Target, a bacterial PTS sugar transporter subunit IIB: MDFSLVRVDNRLVHGQIIETWLPFLRATRIIVVNDEVASSFFRETVIRMAVPREVDVLVYGVEEFGLSDNARQNEDGRTIVLFSGLNDIMRAFEDGFRFPSLNIGNLYSDDCTLRCSPSVALAATDIAHIRTLLESGVTVELRSVPSDKPLDVRALLAPGNEQGR

Starting nanobody: QVQLQESGGGLVQAGGSLRLSCKASGIIVSEYGMTWYRQAPGKERELVALIFPSGIPLTVDSVKGRFTISRDNVQNTVYLEMNNLKPEDTAVYYCNAFDVDTLKDYWGQGTQVTVSS

Here is the predicted structure of the unmutated complex.
Amino acid sequence: MDFSLVRVDNRLVHGQIIETWLPFLRATRIIVVNDEVASSFFRETVIRMAVPREVDVLVYGVEEFGLSDNARQNEDGRTIVLFSGLNDIMRAFEDGFRFPSLNIGNLYSDDCTLRCSPSVALAATDIAHIRTLLESGVTVELRSVPSDKPLDVRALLAPGNEQGR
Amino acid sequence: QVQLQESGGGLVQAGGSLRLSCKASGIIVSEYGMTWYRQAPGKERELVALIFPSGIPLTVDSVKGRFTISRDNVQNTVYLEMNNLKPEDTAVYYCNAFDVDTLKDYWGQGTQVTVSS
């Protein structure tokens, strides 16, 4: 089954995930795919303590997640998968991770970025990754919380529609 | 048929400048995401700069402040102005056009830039 949400979020697990996405999706599991968290018992423990008891938390390194069929099993379809950036998603994608859609919730860069919303700024390399995902049939949306109107990233790439201002 | 023709490469000393051109036929550059990539020997091709159909430009951090992408819609040409060149900028530079509607892209044949120390 497809995951309920595959999301890029620089902060991984934080209040927006817990207070909005978990109840909105009725999610029973969070998978965190991040090398730093996977190699740090303390970071993993902090995440597990922040998430409600009834929600399972699994933590994987990027290569481990991308190469493992067991890590990518989604038995009930109520799983949120979190990456901290597009580079890690592309690493998992190159190793065989497939998904029909991607949510970009929080993504920041201080340098050379296209500011798309209060919570999303895309670097040139992020655009290259998004193009690869689009070419592979993945839909990509910008949406911080469920109450936001989703923005299809293709609208940002389309001709000239900023000219109205 | 779509064709992208790069020019303007060459040999330059470190600290020097070059302007690359990508003249397009078969497409109108203002309707596409136009991108410069580069590939150094033995390395993967990497994005350097892009300009959206809206005219908004972006560059990667490694060339920030040194490279500028622009376009001339009358000449149907995209430029890469490269200043303060470093030996690590040595690569073949490729022009790319990406159509967000068809998800098709087109590549030029490349132009060599060599920066001597």

The site ran from target residues D111 to L114, through a helix bearing A124, I127, R131, L134 and E135, to the stretch from R154 to P159. The nanobody's CDR2 covered a largely hydrophobic patch around target L114, A124 and I127, while CDR3 lay against the more charged surface near R131, E135 and R154. At the edge, framework K64 formed a salt bridge with target D111.

Both chains are numbered sequentially, without an antibody numbering scheme. All structures and outcomes here were computed, so real binding may differ.

## Mutant 1: L58Y

In CDR2, L58 rested on target T113, L114 and A124. With tyrosine there, the nanobody was predicted to bind worse than the parent, the best design so far. No reliable pose emerged, so it is only a guess that the ring was too bulky.

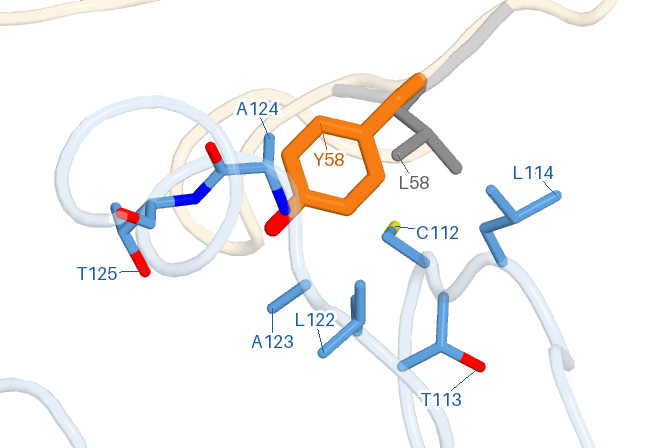
L58Y overlaid on the parent's pose near target T113, L114 and A124, with the old side chain gray, the new one orange and target residues blue. Each close-up shows one of several predicted models, with close polar atoms joined by dashes; the discussion ignores those that don't recur across predictions.

## Mutant 2: L50K

L50, also in CDR2, sat against target A124 and I127. The lysine mutant underperformed in silico and could not be placed with confidence. A charge would probably be costly to bury against these nonpolar residues, especially with target R131 nearby.

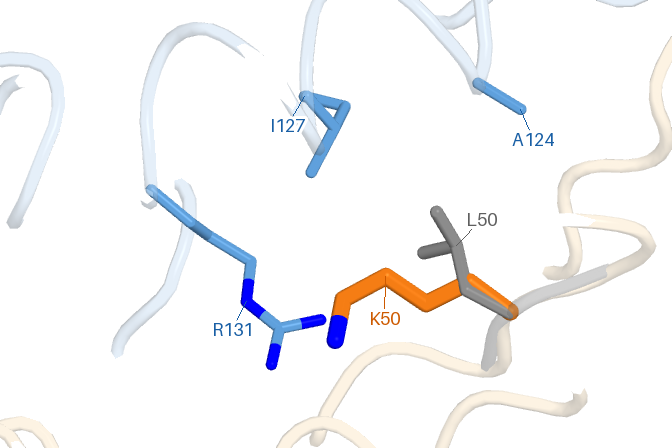
L50K overlaid on the parent's pose, beside target A124, I127 and R131.

## Mutant 3: F98W

F98 in CDR3 lay against target R131 and E135. Tryptophan was predicted to bind better, and this mutant became the parent. W98 kept the R131 contact, reached target L134 and L157, and hydrogen-bonded to E135. The indole likely suited this mixed surface because it combines a broad nonpolar face with an NH donor.

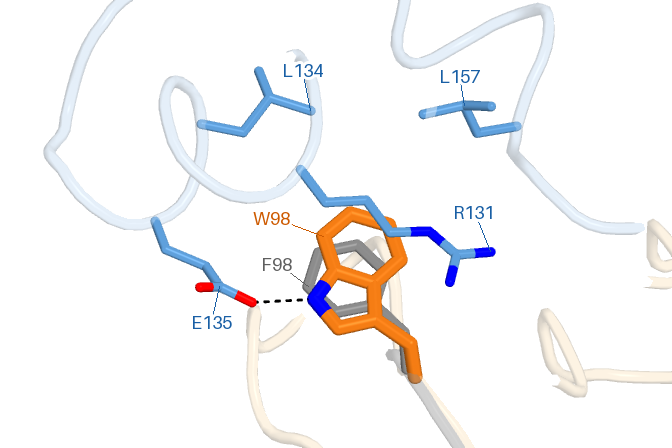
F98W with target R131, L134, E135 and L157.

## Mutant 4: S54T

S54 in CDR2 made no lasting contact with the target. Threonine left predicted binding about the same, and the change was not kept. T54 did not engage the target either, so its extra methyl presumably had nothing to touch.

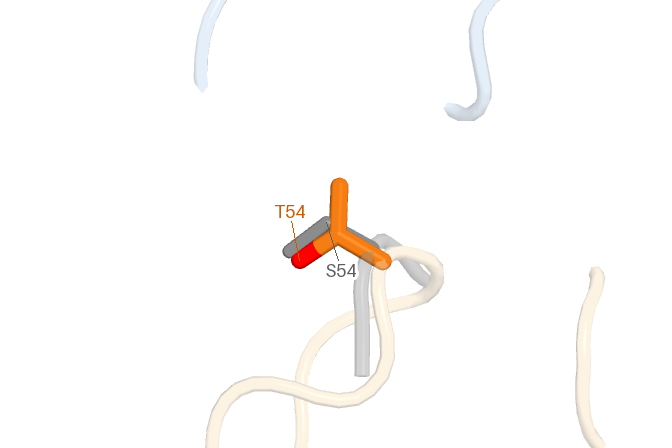
S54T, with no target residue close enough to be drawn.

## Mutant 5: L58V

In the current parent, L58 touched target T113 and A124. Valine underperformed badly in silico, with no trustworthy pose. It is shorter than leucine and branches next to the backbone, so it may have fitted this surface poorly despite being hydrophobic.

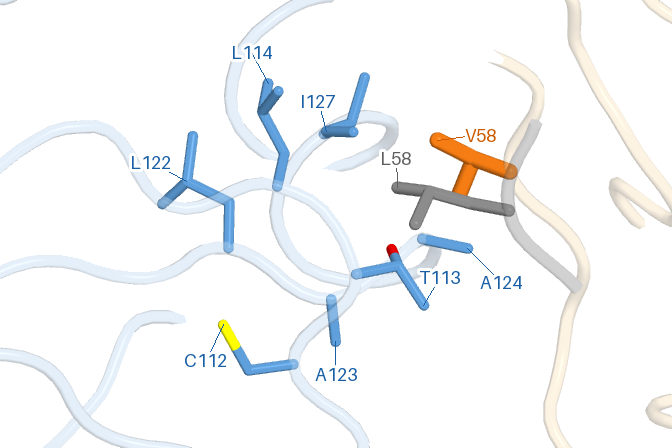
L58V near target T113, L114 and A124.

## Mutant 6: V100R

V100 in CDR3 nestled against target R154, L157 and A158. The arginine mutant was predicted to bind worse. R100 still touched L157 and A158 and reached P159, but lost R154 and gained no salt bridge. Repulsion from that target arginine may have pushed it aside.

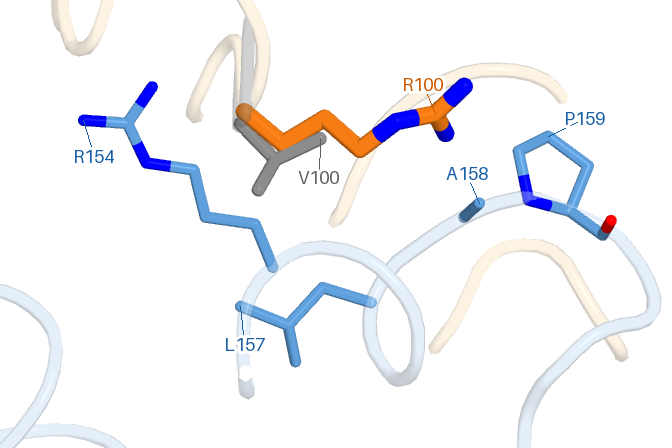
V100R with target R154, L157, A158 and P159.

## Mutant 7: F52L

F52 in CDR2 spanned target L114, I127 and L157. The leucine mutant outperformed the parent by a wide margin in silico and replaced it. L52 held L114 and I127 but gave up L157, while framework L47 gained contact with target T125. A smaller, more flexible side chain may have let the whole binding face settle more closely.

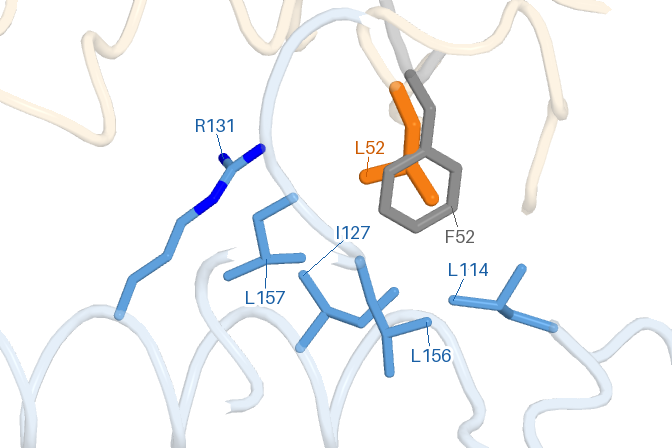
F52L among target L114, I127, R131, L156 and L157.

## Mutant 8: L50Y

L50 still lay on target A124 and I127. Predicted binding was far worse with tyrosine, which touched only I127. Nanobody T35 lost its hydrogen bond to target R131 and L52 came off I127, although D105 gained a salt bridge to R131. The ring probably crowded a spot better suited to a compact nonpolar side chain.

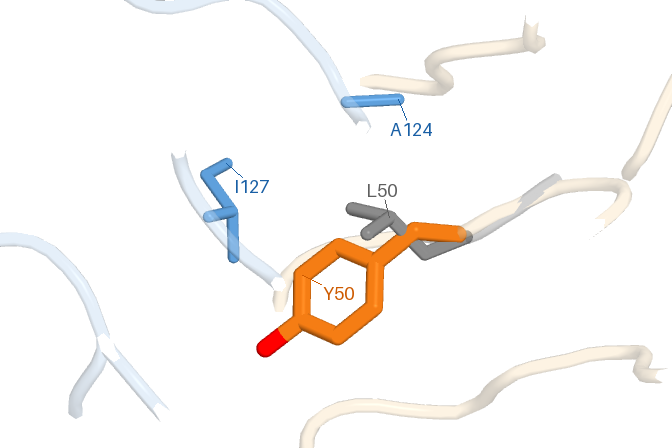
L50Y against target A124 and I127.

## Mutant 9: L58I

L58 now contacted target C112, T113 and A124. Its isomer isoleucine underperformed in silico. I58 kept A124 but traded C112 and T113 for L114, while nanobody L47 lost target T125 and L52 lost target I127. With size and hydrophobicity unchanged, the position of the branch was the likely cause.

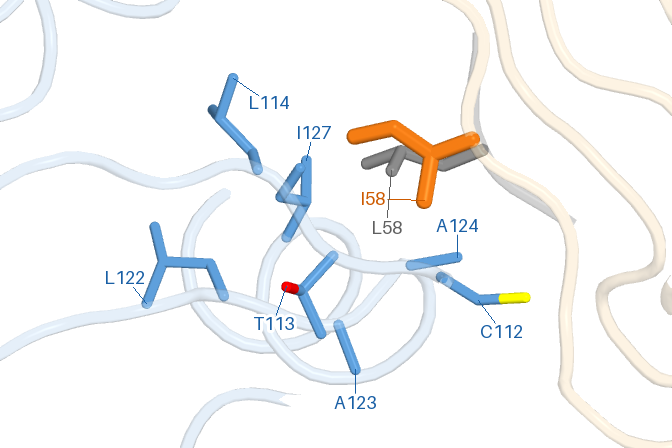
L58I with target C112, T113, L114 and A124.

## Mutant 10: L52Y

L52 was seated on target L114 and I127. The tyrosine mutant was predicted to bind much worse. Y52 touched I127 and L157 but left L114. Elsewhere, nanobody I56 lost target L114, P53 lost target L157, and T35 lost its hydrogen bond to target R131. As with the original phenylalanine, an aromatic ring seemed to hinder the seating of CDR2.

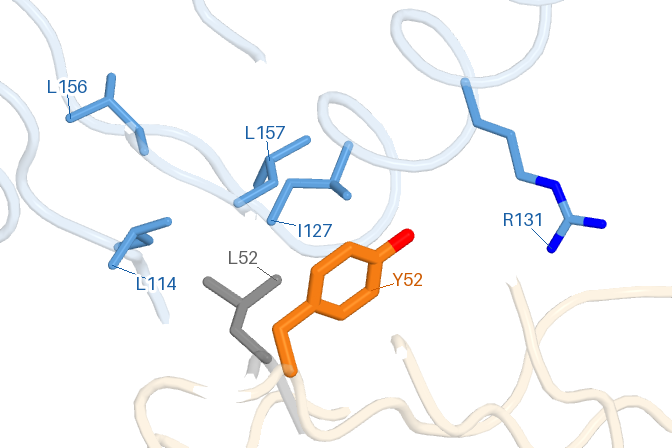
L52Y among target L114, I127, R131, L156 and L157.

## Mutant 11: L58S

This change put a small polar residue where L58 met target C112, T113 and A124. It underperformed the parent in silico. S58 touched A124 and hydrogen-bonded to its backbone, but no longer reached C112 or T113. The new bond apparently did not repay the lost packing.

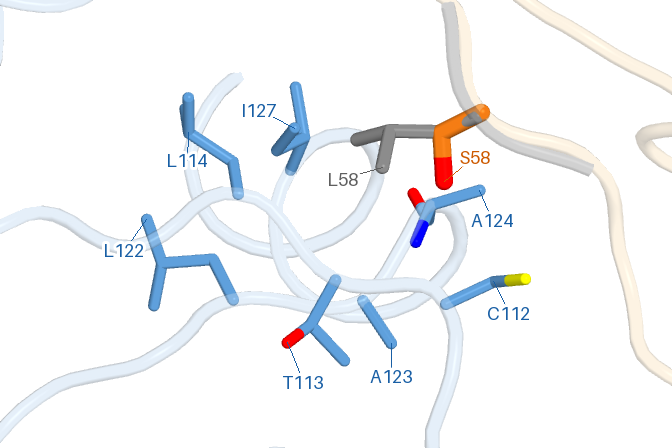
L58S near target C112, T113 and A124.

## Mutant 12: L58Q

Glutamine brought a longer polar side chain to L58's place against target C112, T113 and A124. Binding was predicted to be far worse. Yet Q58 hydrogen-bonded to T113 and to the backbone of target L122 and A124, and lay against A123 and A124. Those bonds may merely have replaced ones to water, at the cost of leucine's nonpolar fit.

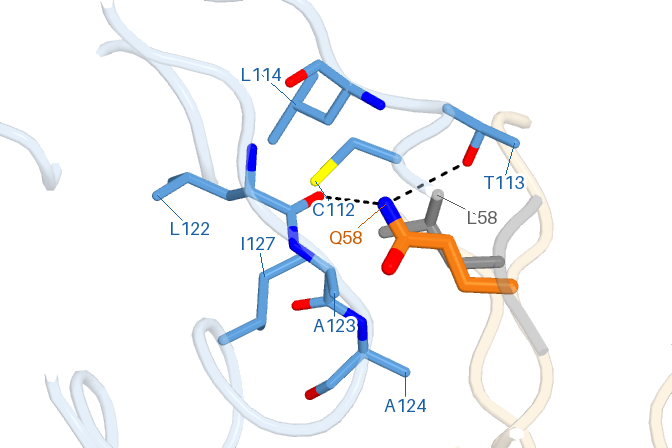
L58Q with target T113, L122, A123 and A124.

## Mutant 13: W98Y

W98 covered target R131, L134 and L157 and hydrogen-bonded to E135. Tyrosine underperformed severely in silico. Y98 touched just R131 and E135, as phenylalanine had, without the hydrogen bond, and nanobody L47 lost target T125. A single ring evidently could not match the indole's reach or the placement of its donor.

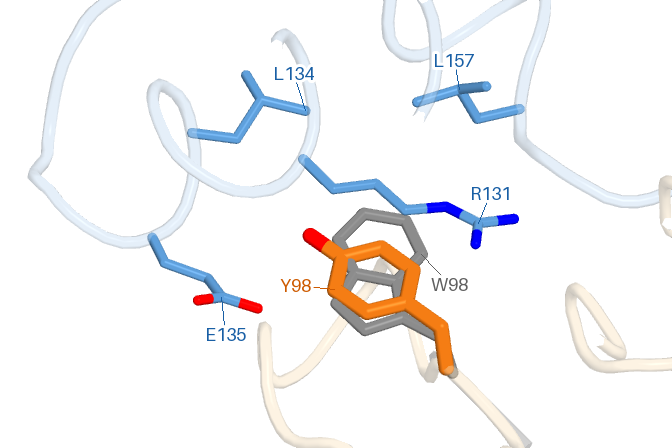
W98Y with target R131, L134, E135 and L157.

## Mutant 14: L103T

L103 in CDR3 leaned on target L134, E135 and R154. The threonine mutant performed about as well as the parent in silico and was not carried forward. T103 retained L134 and E135, suggesting that the lost R154 contact mattered little.

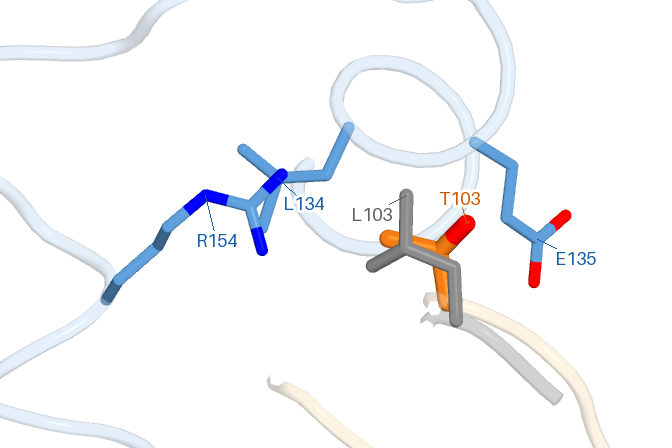
L103T beside target L134, E135 and R154.

## Mutant 15: L103F

Here a ring replaced L103 against target L134, E135 and R154. This mutant was predicted to bind worse. F103 touched the same residues, so the contacts do not explain the result, though the extra bulk may have been awkward for the loop.

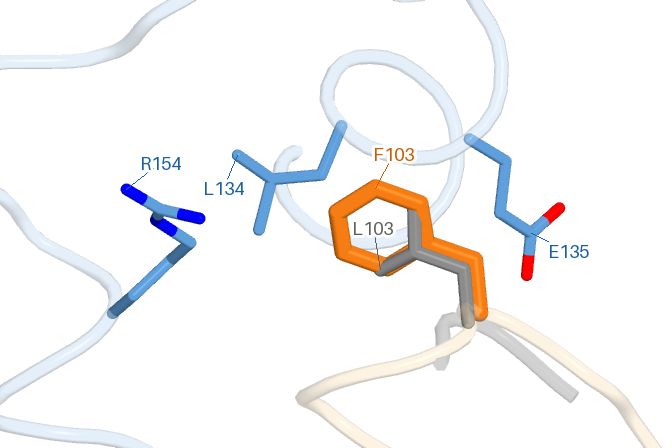
L103F beside target L134, E135 and R154.

## Mutant 16: G33L

G33 in CDR1 only grazed target R131. Leucine outperformed it in silico, giving a new parent. L33 itself merely brushed target I127, but nanobody D105 gained a salt bridge to R131. Meanwhile, T35 lost its hydrogen bond to R131, L52 left I127, and W98 left target L157. The benefit may have been indirect, through a stiffer CDR1 or a repositioned R131, but these mixed shifts do not settle it.

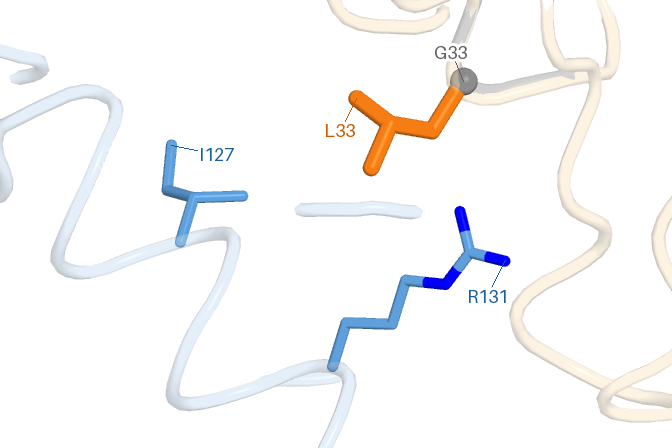
G33L near target I127 and R131.

## Mutant 17: L103G

In the new parent, L103 touched only target L134. Removing the side chain made predicted binding worse, and G103 had no persistent target contact. Since threonine had been tolerated, a modest side chain was probably enough to cover L134, whereas glycine left it bare and may have loosened CDR3.

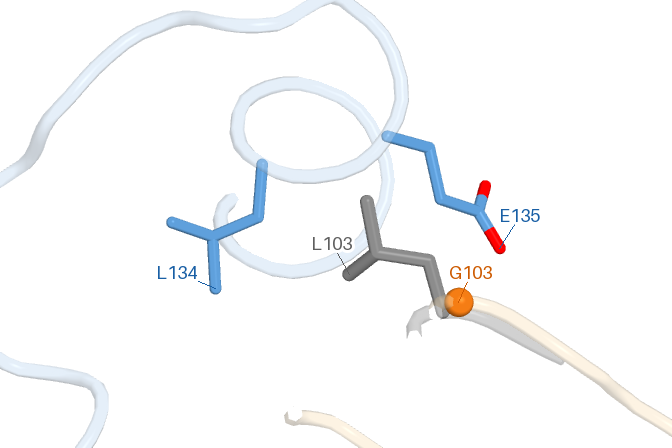
L103G near target L134 and E135.

## Mutant 18: N96I

N96, at the base of CDR3, hydrogen-bonded to target R131. The isoleucine mutant was predicted to bind far worse. I96 scarcely met R131, and nanobody E31 lost target P159, although L103 regained target R154. Replacing a polar partner of the arginine with a hydrocarbon probably left its charge poorly satisfied.

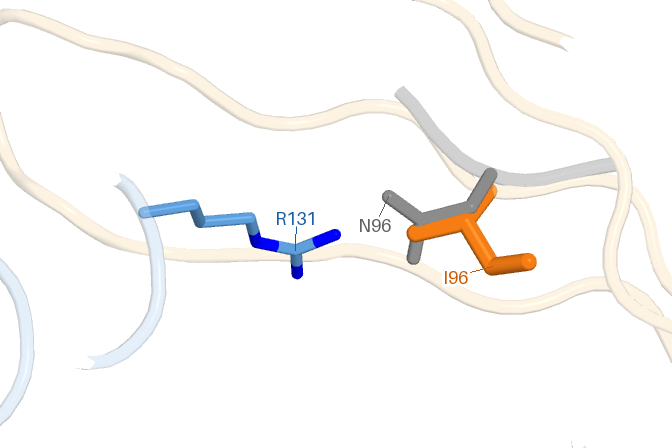
N96I next to target R131.

## What the target favored

The best design carried G33L/F52L/F98W. It had a confidently modelled interface and was predicted to bind far better than the starting nanobody.

Final sequence: QVQLQESGGGLVQAGGSLRLSCKASGIIVSEYLMTWYRQAPGKERELVALILPSGIPLTVDSVKGRFTISRDNVQNTVYLEMNNLKPEDTAVYYCNAWDVDTLKDYWGQGTQVTVSS

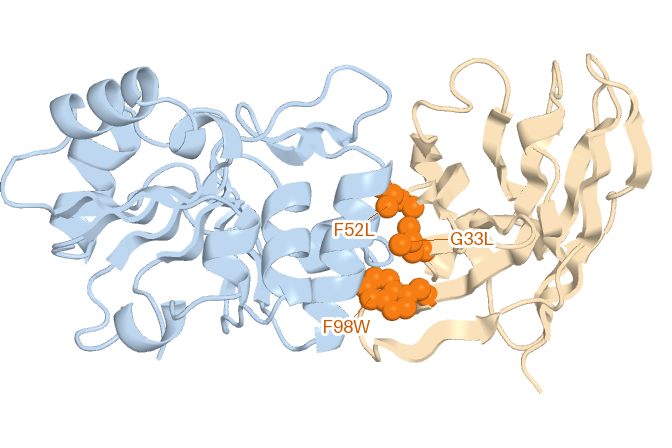
The final complex, with the target pale blue, the nanobody pale orange and the side chains that differ from the start as orange spheres.

The predictions favored leucines at nanobody positions 50, 52 and 58 over the patch formed by target T113, L114, A124 and I127. Aromatic rings fared worse at all three, as did lysine at 50. Position 58 was especially sensitive to shape, with neither valine, isoleucine nor hydrogen-bonding side chains matching leucine.

Around target R131 and E135, the predictions favored tryptophan at nanobody position 98, for its breadth and its hydrogen bond to E135, and polar partners for R131, supplied by N96 and D105. Leucine beat glycine at 33, for uncertain reasons. Toward target R154 and L157, valine at 100 was preferred to arginine, and position 103 suited leucine or threonine against target L134.

The changes to avoid, by these predictions, were added bulk or charge on the hydrophobic patch, single rings at 98, a hydrophobic replacement for N96, and phenylalanine or glycine at 103.